# Reshaping a minibinder against an ODP domain-containing protein

The target, an ODP domain-containing protein from Nitrososphaeria: MSTGRRKFKFIMTPHVHHWDSMMIFEETTKSLFTSDLFIQPGDNKPVSSDDLSESMVKLYQAVGIFASEQPVRQTVQRLARLKPEMVYPMHGSCFDSSMFPKYEDALMKNQFAFTNMLLGQKLEVS

The starting design, a 94-residue minibinder: GDDDGEDSRLKRAFKKLARAIADAIIDLIDEMDREPPANPEPLRPYRKAAARIIRDLRAAVDDDDVSVAELAEIIKAALEFLEQLYRVYRKLRQ

Predicted structure:
């Protein structure tokens, strides 16, 4: 549903990480609110050009909020097509379009899905 | 550009977004009035919270001394609220 003249899009992102998860894209400023996707730990700057993608992946490996990588990877590719100018994760630094590929690459290349059926076994990272 | 120029651009962009979020919350509240669910009671605390969030967004937009950090924090809280309001309204309308 689009809300008024500002053109807010509510994007369904199932299993990223809740079955009914959604994200918000504001079309005028090309601002993307990604909730628990792209979050990073620590007391980082509000907007950063630092590559925090490794710390993001380590957080996901430690906390285990994603059941599977594939819905996350599919969602990131869908979000990339929106060409957001700024990304606003729920926690951690916002980052602009120049940094988006680094975070996308990290999610495409790493294993980070929590494996509850492996009873806390941590994922191997290359 | 220099670092001061980039900070000014960030503040302008963040204030533009903050204004857009406030307008979107107002538009959603107006939609809820035009197309209310059969049981509107779960929306009542969101209406009260919406007034506070809109006030905070507008105050931040009008504050020439607001920091980038303060703006980012207010924006994230407002976007989280907008998501929650939309989610509750959509569920009640089903």
């Amino acid at each position: 549903m689009s809300t008024g003249r500002r053109k807010f899009k509510f994007i369904m992102t199932p299993h990223v990480h809740h079955w009914d998860s959604m994200m918000i894209f504001e079309e005028t400023t090309k601002s993307l609110f990604t909730s628990d996707l792209f979050i990073q730990p620590g007391d980082n700057k509000p907007v950063s050009s630092d590559d925090l993608s490794e710390s993001m992946v380590k957080l996901y490996q430690a906390v285990g909020i994603f059941a599977s990588e594939q819905p996350v990877r599919q969602t990131v590719q869908r979000l990339a097509r929106l060409k957001p100018e700024m990304v606003y994760p729920m926690h951690g630094s916002c980052f602009d379009s120049s940094m988006f590929p680094k975070y996308e690459d990290a999610l495409m290349k790493n294993q980070f899905a929590f494996t509850n059926m492996l009873l806390g076994q941590k994922l191997e990272v290359s | 550009g220099d670092d001061d120029g980039e900070d000014s651009r960030l503040k302008r962009a963040f204030k533009k977004l903050a204004r857009a979020i406030a307008d979107a919350i107002i538009d959603l509240i107006d939609e809820m009035d035009r197309e209310p669910p059969a049981n509107p009671e779960p929306l009542r605390p969101y209406r009260k919270a919406a007034a506070r969030i809109i006030r905070d967004l507008r105050a931040a937009v009008d504050d020439d001394d607001v920091s980038v950090a303060e703006l980012a924090e207010i924006i994230k809280a407002a976007l989280e609220f907008l998501e929650q309001l939309y989610r509750v309204y959509r569920k009640l309308r089903q």

The site combined a largely hydrophobic patch of target strands (F8, F10, M22, I24, F33, Y88) with surrounding loops, including D20, T28–T29, D43–V47 and P89–G92. The binder met it with helices 1 and 3.

All structures and binding changes here were computed, and none was checked by experiment. Each mutant was built from and compared with the parent sequence, meaning the best design up to that point.

## K76Y

The binder's K76, in helix 3, hydrogen-bonded to the backbone of target P89 and G92. The predicted bottom line on K76Y was much poorer binding. The mutant could not be placed reliably on the target. A rigid tyrosine ring probably could not replace a flexible amine that donates hydrogen bonds to loop carbonyls.

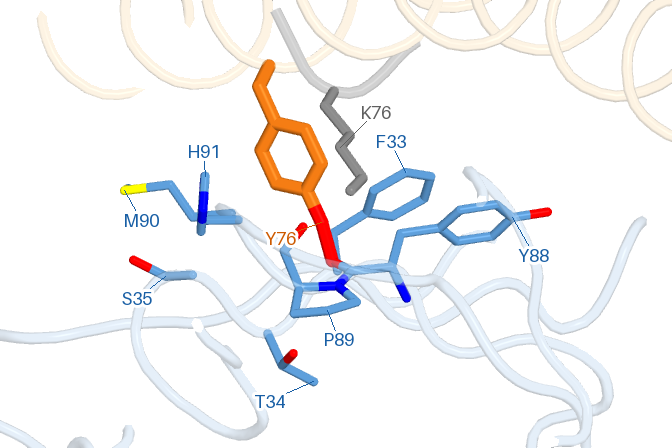
K76Y near target Y88, P89, M90 and H91, with the old side chain gray, the new one orange and target residues blue. In every panel, a dashed line is a polar contact in that particular model; only those that persist from model to model count as bonds in the text.

## A20V/L79Y/R87F

Binder A20, in helix 1, lay against target R6, F8 and E26. In helix 3, L79 touched target I24 and F33, while R87 made a salt bridge and backbone hydrogen bond with target D20. For this mutant, the modelled interface bound far worse. No dependable arrangement of the complex emerged. Crowding at position 79 and lost charge at 87 were plausible causes, but could not be separated.

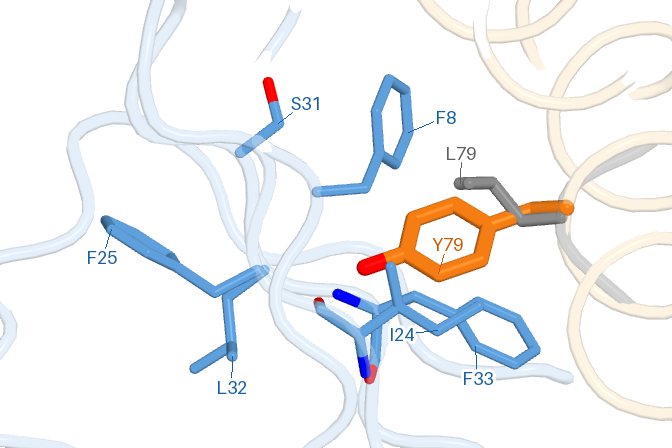
L79Y overlaid on the parent's pose, near target F8, I24 and F33.

## D7E

The binder's D7, early in helix 1, had no consistent contact with the target. The interaction made by D7E was predicted to keep about the parent's strength. Glutamate also stayed clear of the target, so this charge-preserving change presumably had little to influence. The parent sequence was kept.

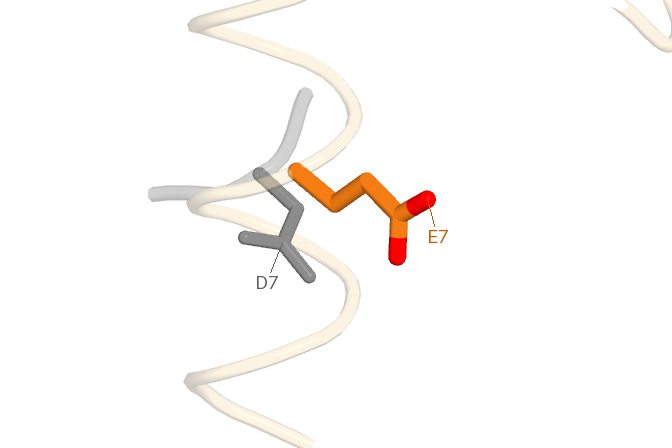
D7E, with no target residue close enough to draw.

## L79I

Binder L79 rested on the strand residues I24 and F33 of the target. Predicted binding by L79I trailed the parent's by a wide margin. Isoleucine kept both partners, but its neighbors rearranged: binder L17 and I75 picked up target F33, while binder A69, I75 and L82 lost target P46, Y88 and I24, respectively. Branching closer to the backbone may have disturbed a closely fitted core.

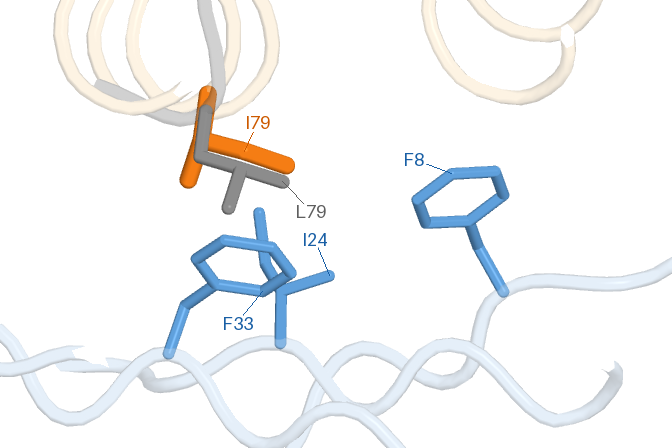
L79I beside target F8, I24 and F33.

## A69E

Binder A69, in helix 3, touched P46 in a target loop. The bottom line on A69E was a large computed loss of binding. Glutamate still touched P46 but found no new partner. Its negative charge may have been repelled by target D43 in the same loop.

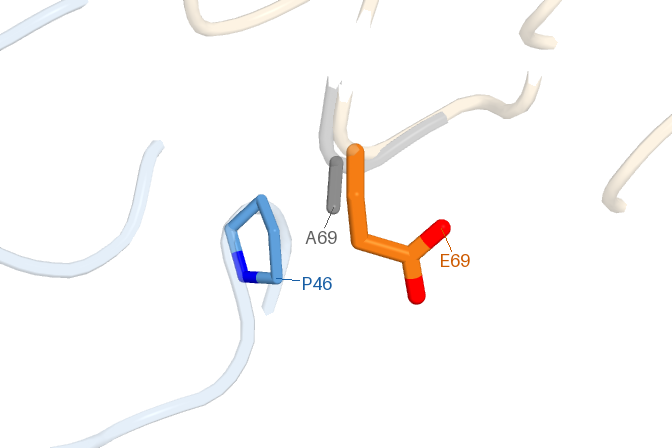
A69E beside target P46.

## L79N

This change put a polar amide where binder L79 met target I24 and F33. For L79N, the interface was predicted to bind much worse. Asparagine retained only F33. Binder L17 and I75 again picked up that ring, and binder K91 lost its salt bridge to target D20. An amide probably paid for shedding water here without filling leucine's space.

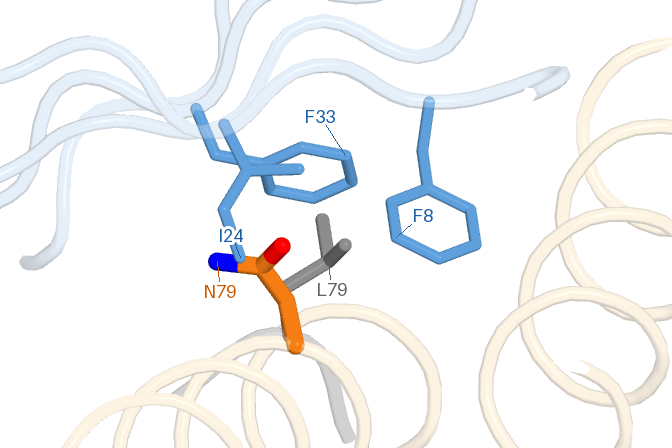
L79N near target F8, I24 and F33.

## F14R

The binder's F14, in helix 1, lay against target V47 and Y88. The modelled interaction made by F14R lost much of the parent's strength. Arginine only grazed target V47, M86, Y88 and C94, suggesting that a flexible, charged chain could not supply the broad nonpolar face of phenylalanine.

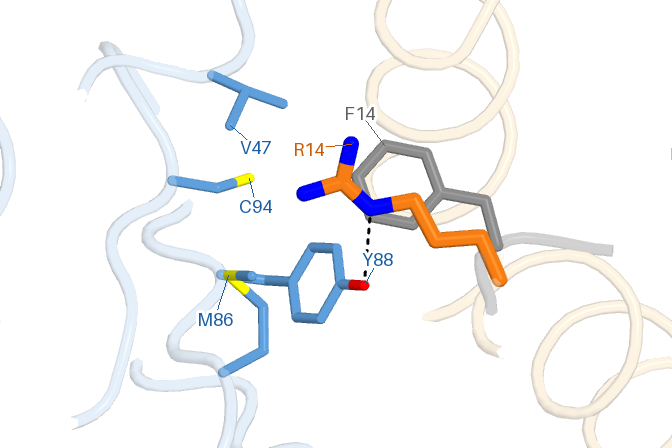
F14R among target V47, M86, Y88 and C94.

## A69R

Here a long, basic side chain replaced binder A69, whose partner was target P46. Predicted binding by A69R surpassed the parent's. Arginine kept P46 and added a salt bridge to target D43 and a hydrogen bond to the backbone of target N44, although binder R90 lost target M12. Together with A69E, this suggested that the loop favored positive charge. A69R became the parent sequence.

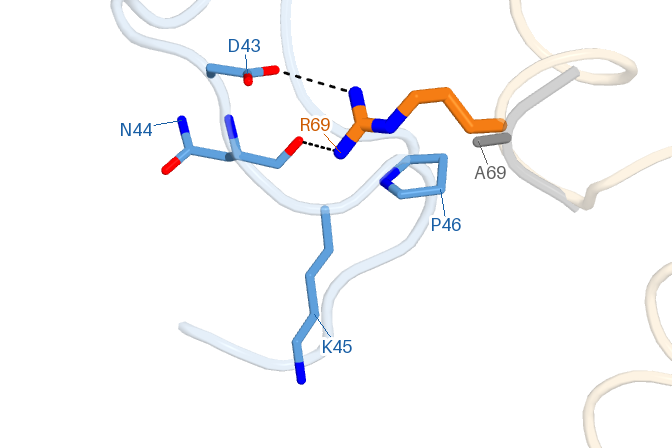
A69R beside target D43, N44, K45 and P46.

## A13H/L17V/E31D

All three changes fell in helix 1. Binder A13 had no regular partner, L17 touched target E26, S31 and Y88, and E31 formed a salt bridge with target R5. The predicted bottom line was poorer binding. Histidine merely brushed the target, valine touched target T29 and S31 but lost E26 and Y88, and aspartate paired with target R6 instead. Binder D27 also lost its backbone hydrogen bonds to target G4 and R5. The shorter side chains may have loosened this helix's fit, though none was tested alone.

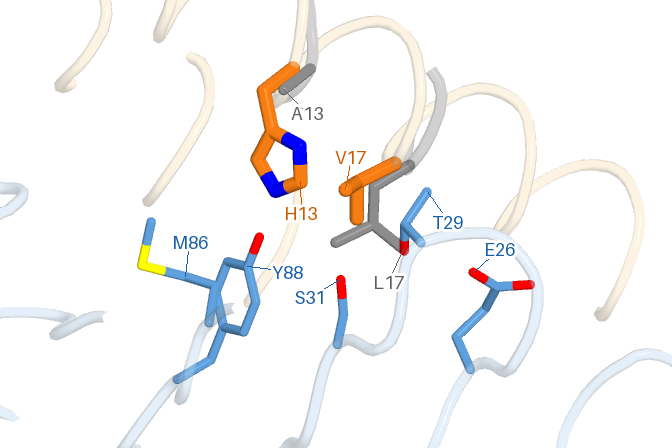
L17V and A13H near target E26, T29, S31, M86 and Y88.

## K76R

Binder K76 hydrogen-bonded to the backbone of target P89 and G92, and in this parent also leaned on P89. For K76R, the computed interface bound far worse. Arginine preserved the hydrogen bonds but not the packing, and binder L28 and E83 lost target R5 and I24, respectively. Its broader tip may have fitted the loop less well, although the contacts did not fully explain so large a loss.

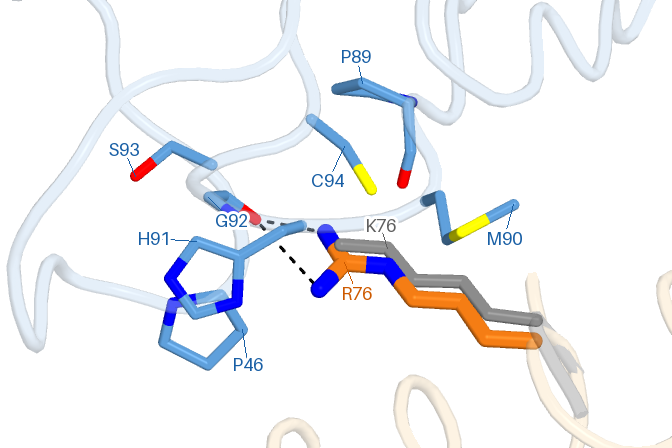
K76R beside target P89, M90, H91 and G92.

## L10R/L17M/A24V

In helix 1, binder L10 touched target V47, L17 touched target E26, S31 and Y88, and A24 touched target F8. The interaction made by this mutant was predicted to lose strength against the parent. Arginine kept V47, methionine traded Y88 for F8, and valine added target G4 and R5, while binder L28 lost R5. Losing Y88 or placing a charge beside V47 might have outweighed the added packing.

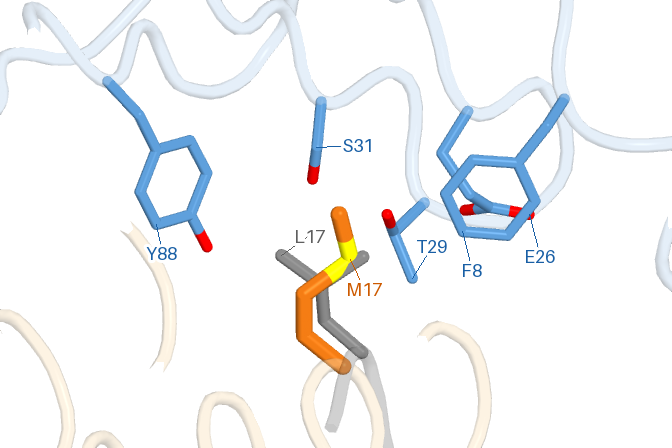
L17M near target F8, E26, S31 and Y88.

## L79I with R69 present

Binder L79, still against target I24 and F33, was changed to isoleucine again, now in the A69R parent. Modelled binding fell far behind the parent's. As before, isoleucine kept both partners, binder L17 and I75 gained target F33, and binder L82 lost target I24. Binder D27 and L28 also lost contacts with target R5. The repeat suggested that leucine's shape mattered as well as its hydrophobicity.

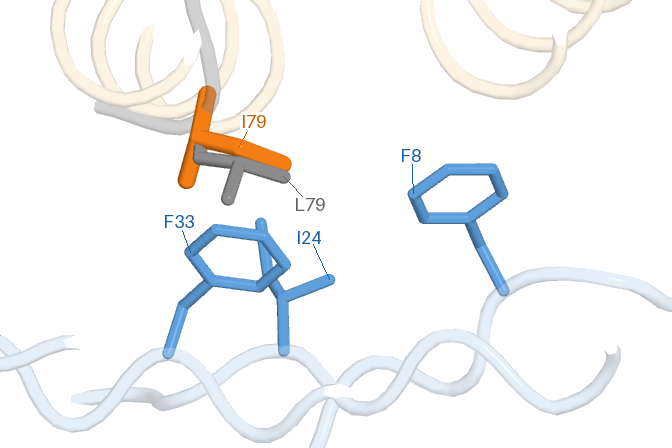
L79I in the A69R background, beside target F8, I24 and F33.

## A20Q

Binder A20 sat against target F8 and E26. The predicted bottom line on A20Q was much poorer binding. Glutamine kept both and also reached target R6 and T28, but formed no hydrogen bond with them. A polar amide left unsatisfied beside F8 could have cost more than the extra contact returned.

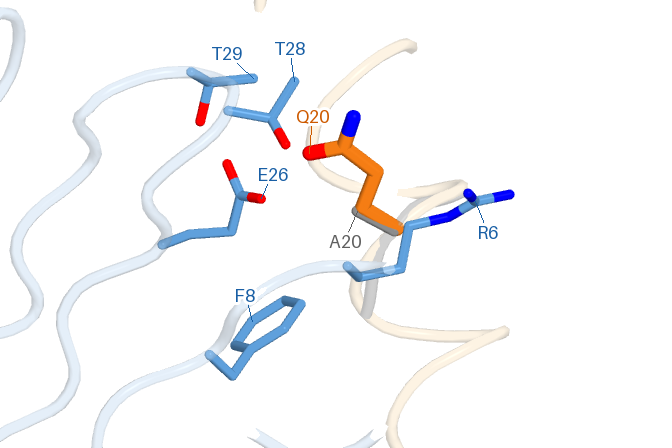
A20Q among target R6, F8, E26, T28 and T29.

## L28N/V68L/K76R

Binder L28, in helix 1, touched target R5. In helix 3, V68 touched target P46 and K76 held the backbone of target P89 and G92. For this mutant, the interface was expected to bind far worse. Leucine kept P46 and arginine kept the hydrogen bonds, but asparagine made no lasting contact, and binder D27 and E31 let go of the target's G4–R5 segment. K76R alone had already caused a large predicted loss, leaving the other changes' contributions unclear.

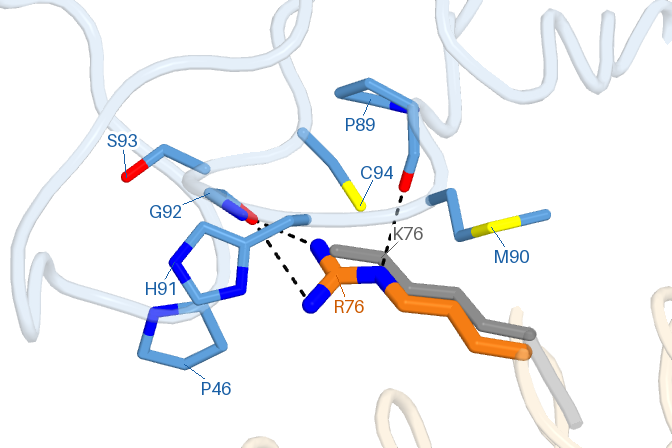
K76R near target P46, P89, M90 and G92.

## L17V/E31D/K91R

Binder L17 touched target E26, S31 and Y88, while binder E31 and K91 (helix 3) formed salt bridges with target R5 and D20, respectively. The predicted interaction weakened sharply against the parent. Arginine kept D20, but valine touched only target T29, aspartate had no stable partner, and binder D27 and L28 lost their hold on the G4–R5 segment. Reduced reach along helix 1 was again a plausible cause.

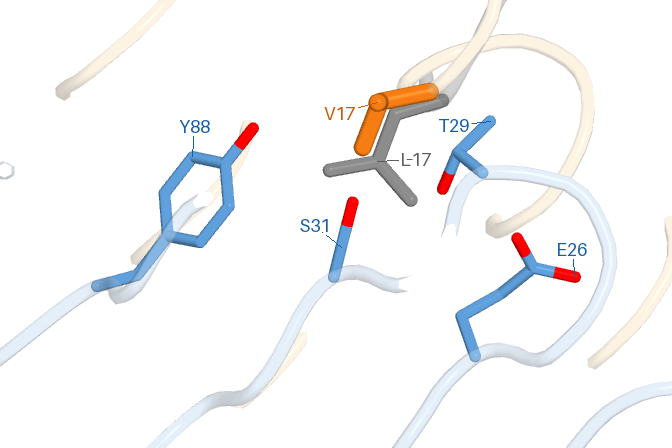
L17V near target E26, T29, S31 and Y88.

## L17I/E31D/E80D

Binder L17 lay on target E26, S31 and Y88, E31 paired with target R5, and E80, in helix 3, touched target M90. Computed binding by this mutant trailed the parent's badly. The complex had no trustworthy geometry from which to read contacts. Isoleucine and aspartate favor helices less than leucine and glutamate do, which may have contributed.

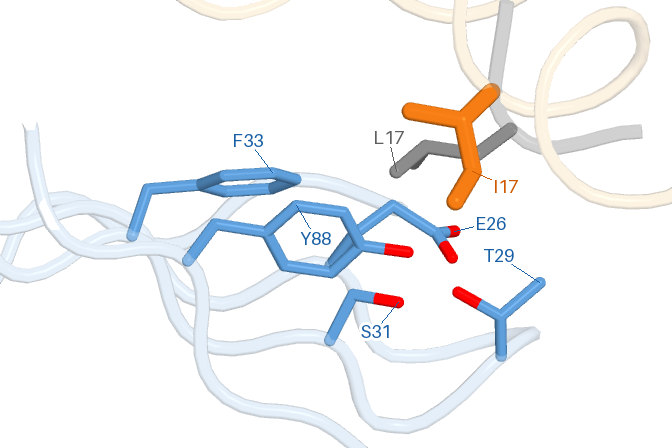
L17I near target E26, S31, F33 and Y88.

## D23H

Binder D23, in helix 1, only skimmed target G4. The bottom line on D23H was a steep predicted drop in binding. Histidine had no persistent partner, and binder E83 lost target I24. These small contact changes did not explain the result.

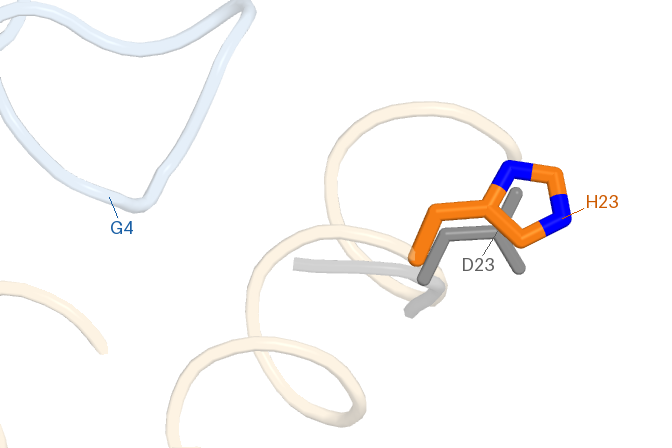
D23H near target G4.

## A13H/A20L/R87K

Binder A13 had no regular partner, A20 touched target F8 and E26, and R87 engaged target D20 through packing, a salt bridge and a backbone hydrogen bond. For this mutant, the modelled interface bound better. Histidine now rested on target T29 and hydrogen-bonded to target Y88. Leucine kept F8 and exchanged E26 for target T28, while lysine preserved the D20 interactions and added target M22.

Leucine may have offered nonpolar bulk where glutamine had brought polarity, and histidine may have fitted better with binder L17 intact. No change could be credited individually, and all three entered the parent sequence.

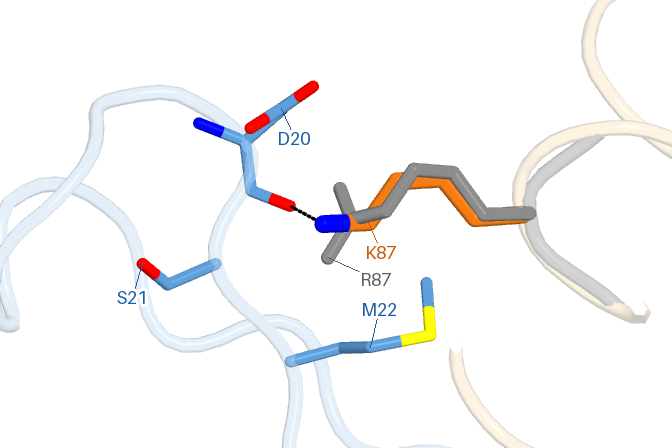
R87K beside target D20, S21 and M22.

## R69K/K76R/K91R

Along helix 3, binder R69 engaged target D43, N44 and P46, K76 held target P89 and G92, and K91 paired with target D20. The interaction made by this mutant was predicted to be weaker than the parent's. K69 kept only the D43 salt bridge. R76 retained its hydrogen bonds but shifted its packing from P89 to target M90, and R91 kept its salt bridge and added packing on D20. Conserving charge apparently did not conserve fit, though the responsible change was not isolated.

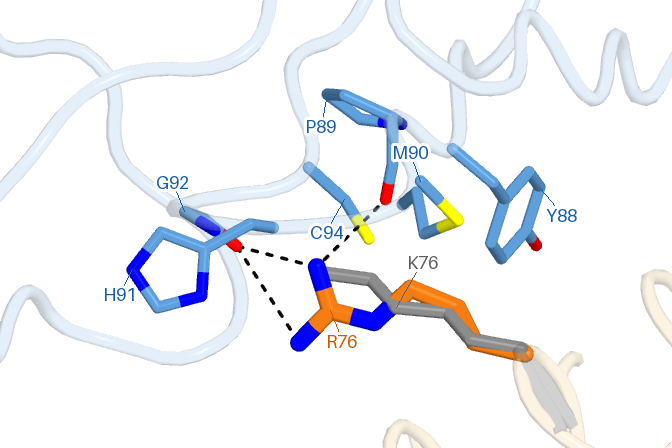
K76R near target Y88, P89, M90 and G92.

## The resulting design

The best design overall carried A13H/A20L/A69R/R87K. It was predicted to bind far better than the starting design, with a confidently modelled interface.

Its sequence: GDDDGEDSRLKRHFKKLARLIADAIIDLIDEMDREPPANPEPLRPYRKAAARIIRDLRAAVDDDDVSVRELAEIIKAALEFLEQLYKVYRKLRQ

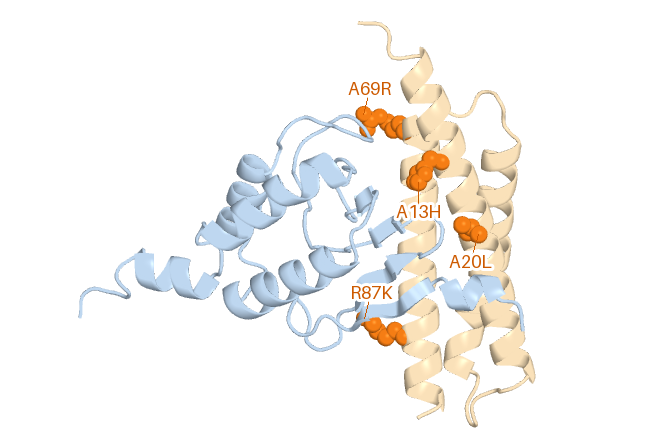
The final complex, with the target pale blue, the binder pale orange and side chains that differ from the start as orange spheres.

## What this target wanted from a binder

The predictions favored well-fitted nonpolar side chains over the target's strands. Single changes supported binder L79 against target I24 and F33, and binder F14 against target V47 and Y88. Binder I21, I75, L82 and Y86 completed this surface but were never varied. L17 looked worth keeping, though it was changed only in combinations. The favored design also placed leucine at binder position 20, against target F8, and histidine at 13, hydrogen-bonded to target Y88, both as part of a joint change.

At the loops, the predictions favored particular basic residues: binder R69 for target D43, N44 and P46, binder K76 for the backbone of target P89 and G92, and binder K87 and K91 for target D20. Binder D27, L28 and E31 held target R5, and several weaker mutants in the models disturbed that grip.

The predictions argued against glutamate at binder position 69, glutamine at 20, arginine at 14, histidine at 23, and isoleucine or asparagine at 79. They also disfavored tyrosine or arginine at 76, where even keeping the charge and hydrogen bonds had not been enough.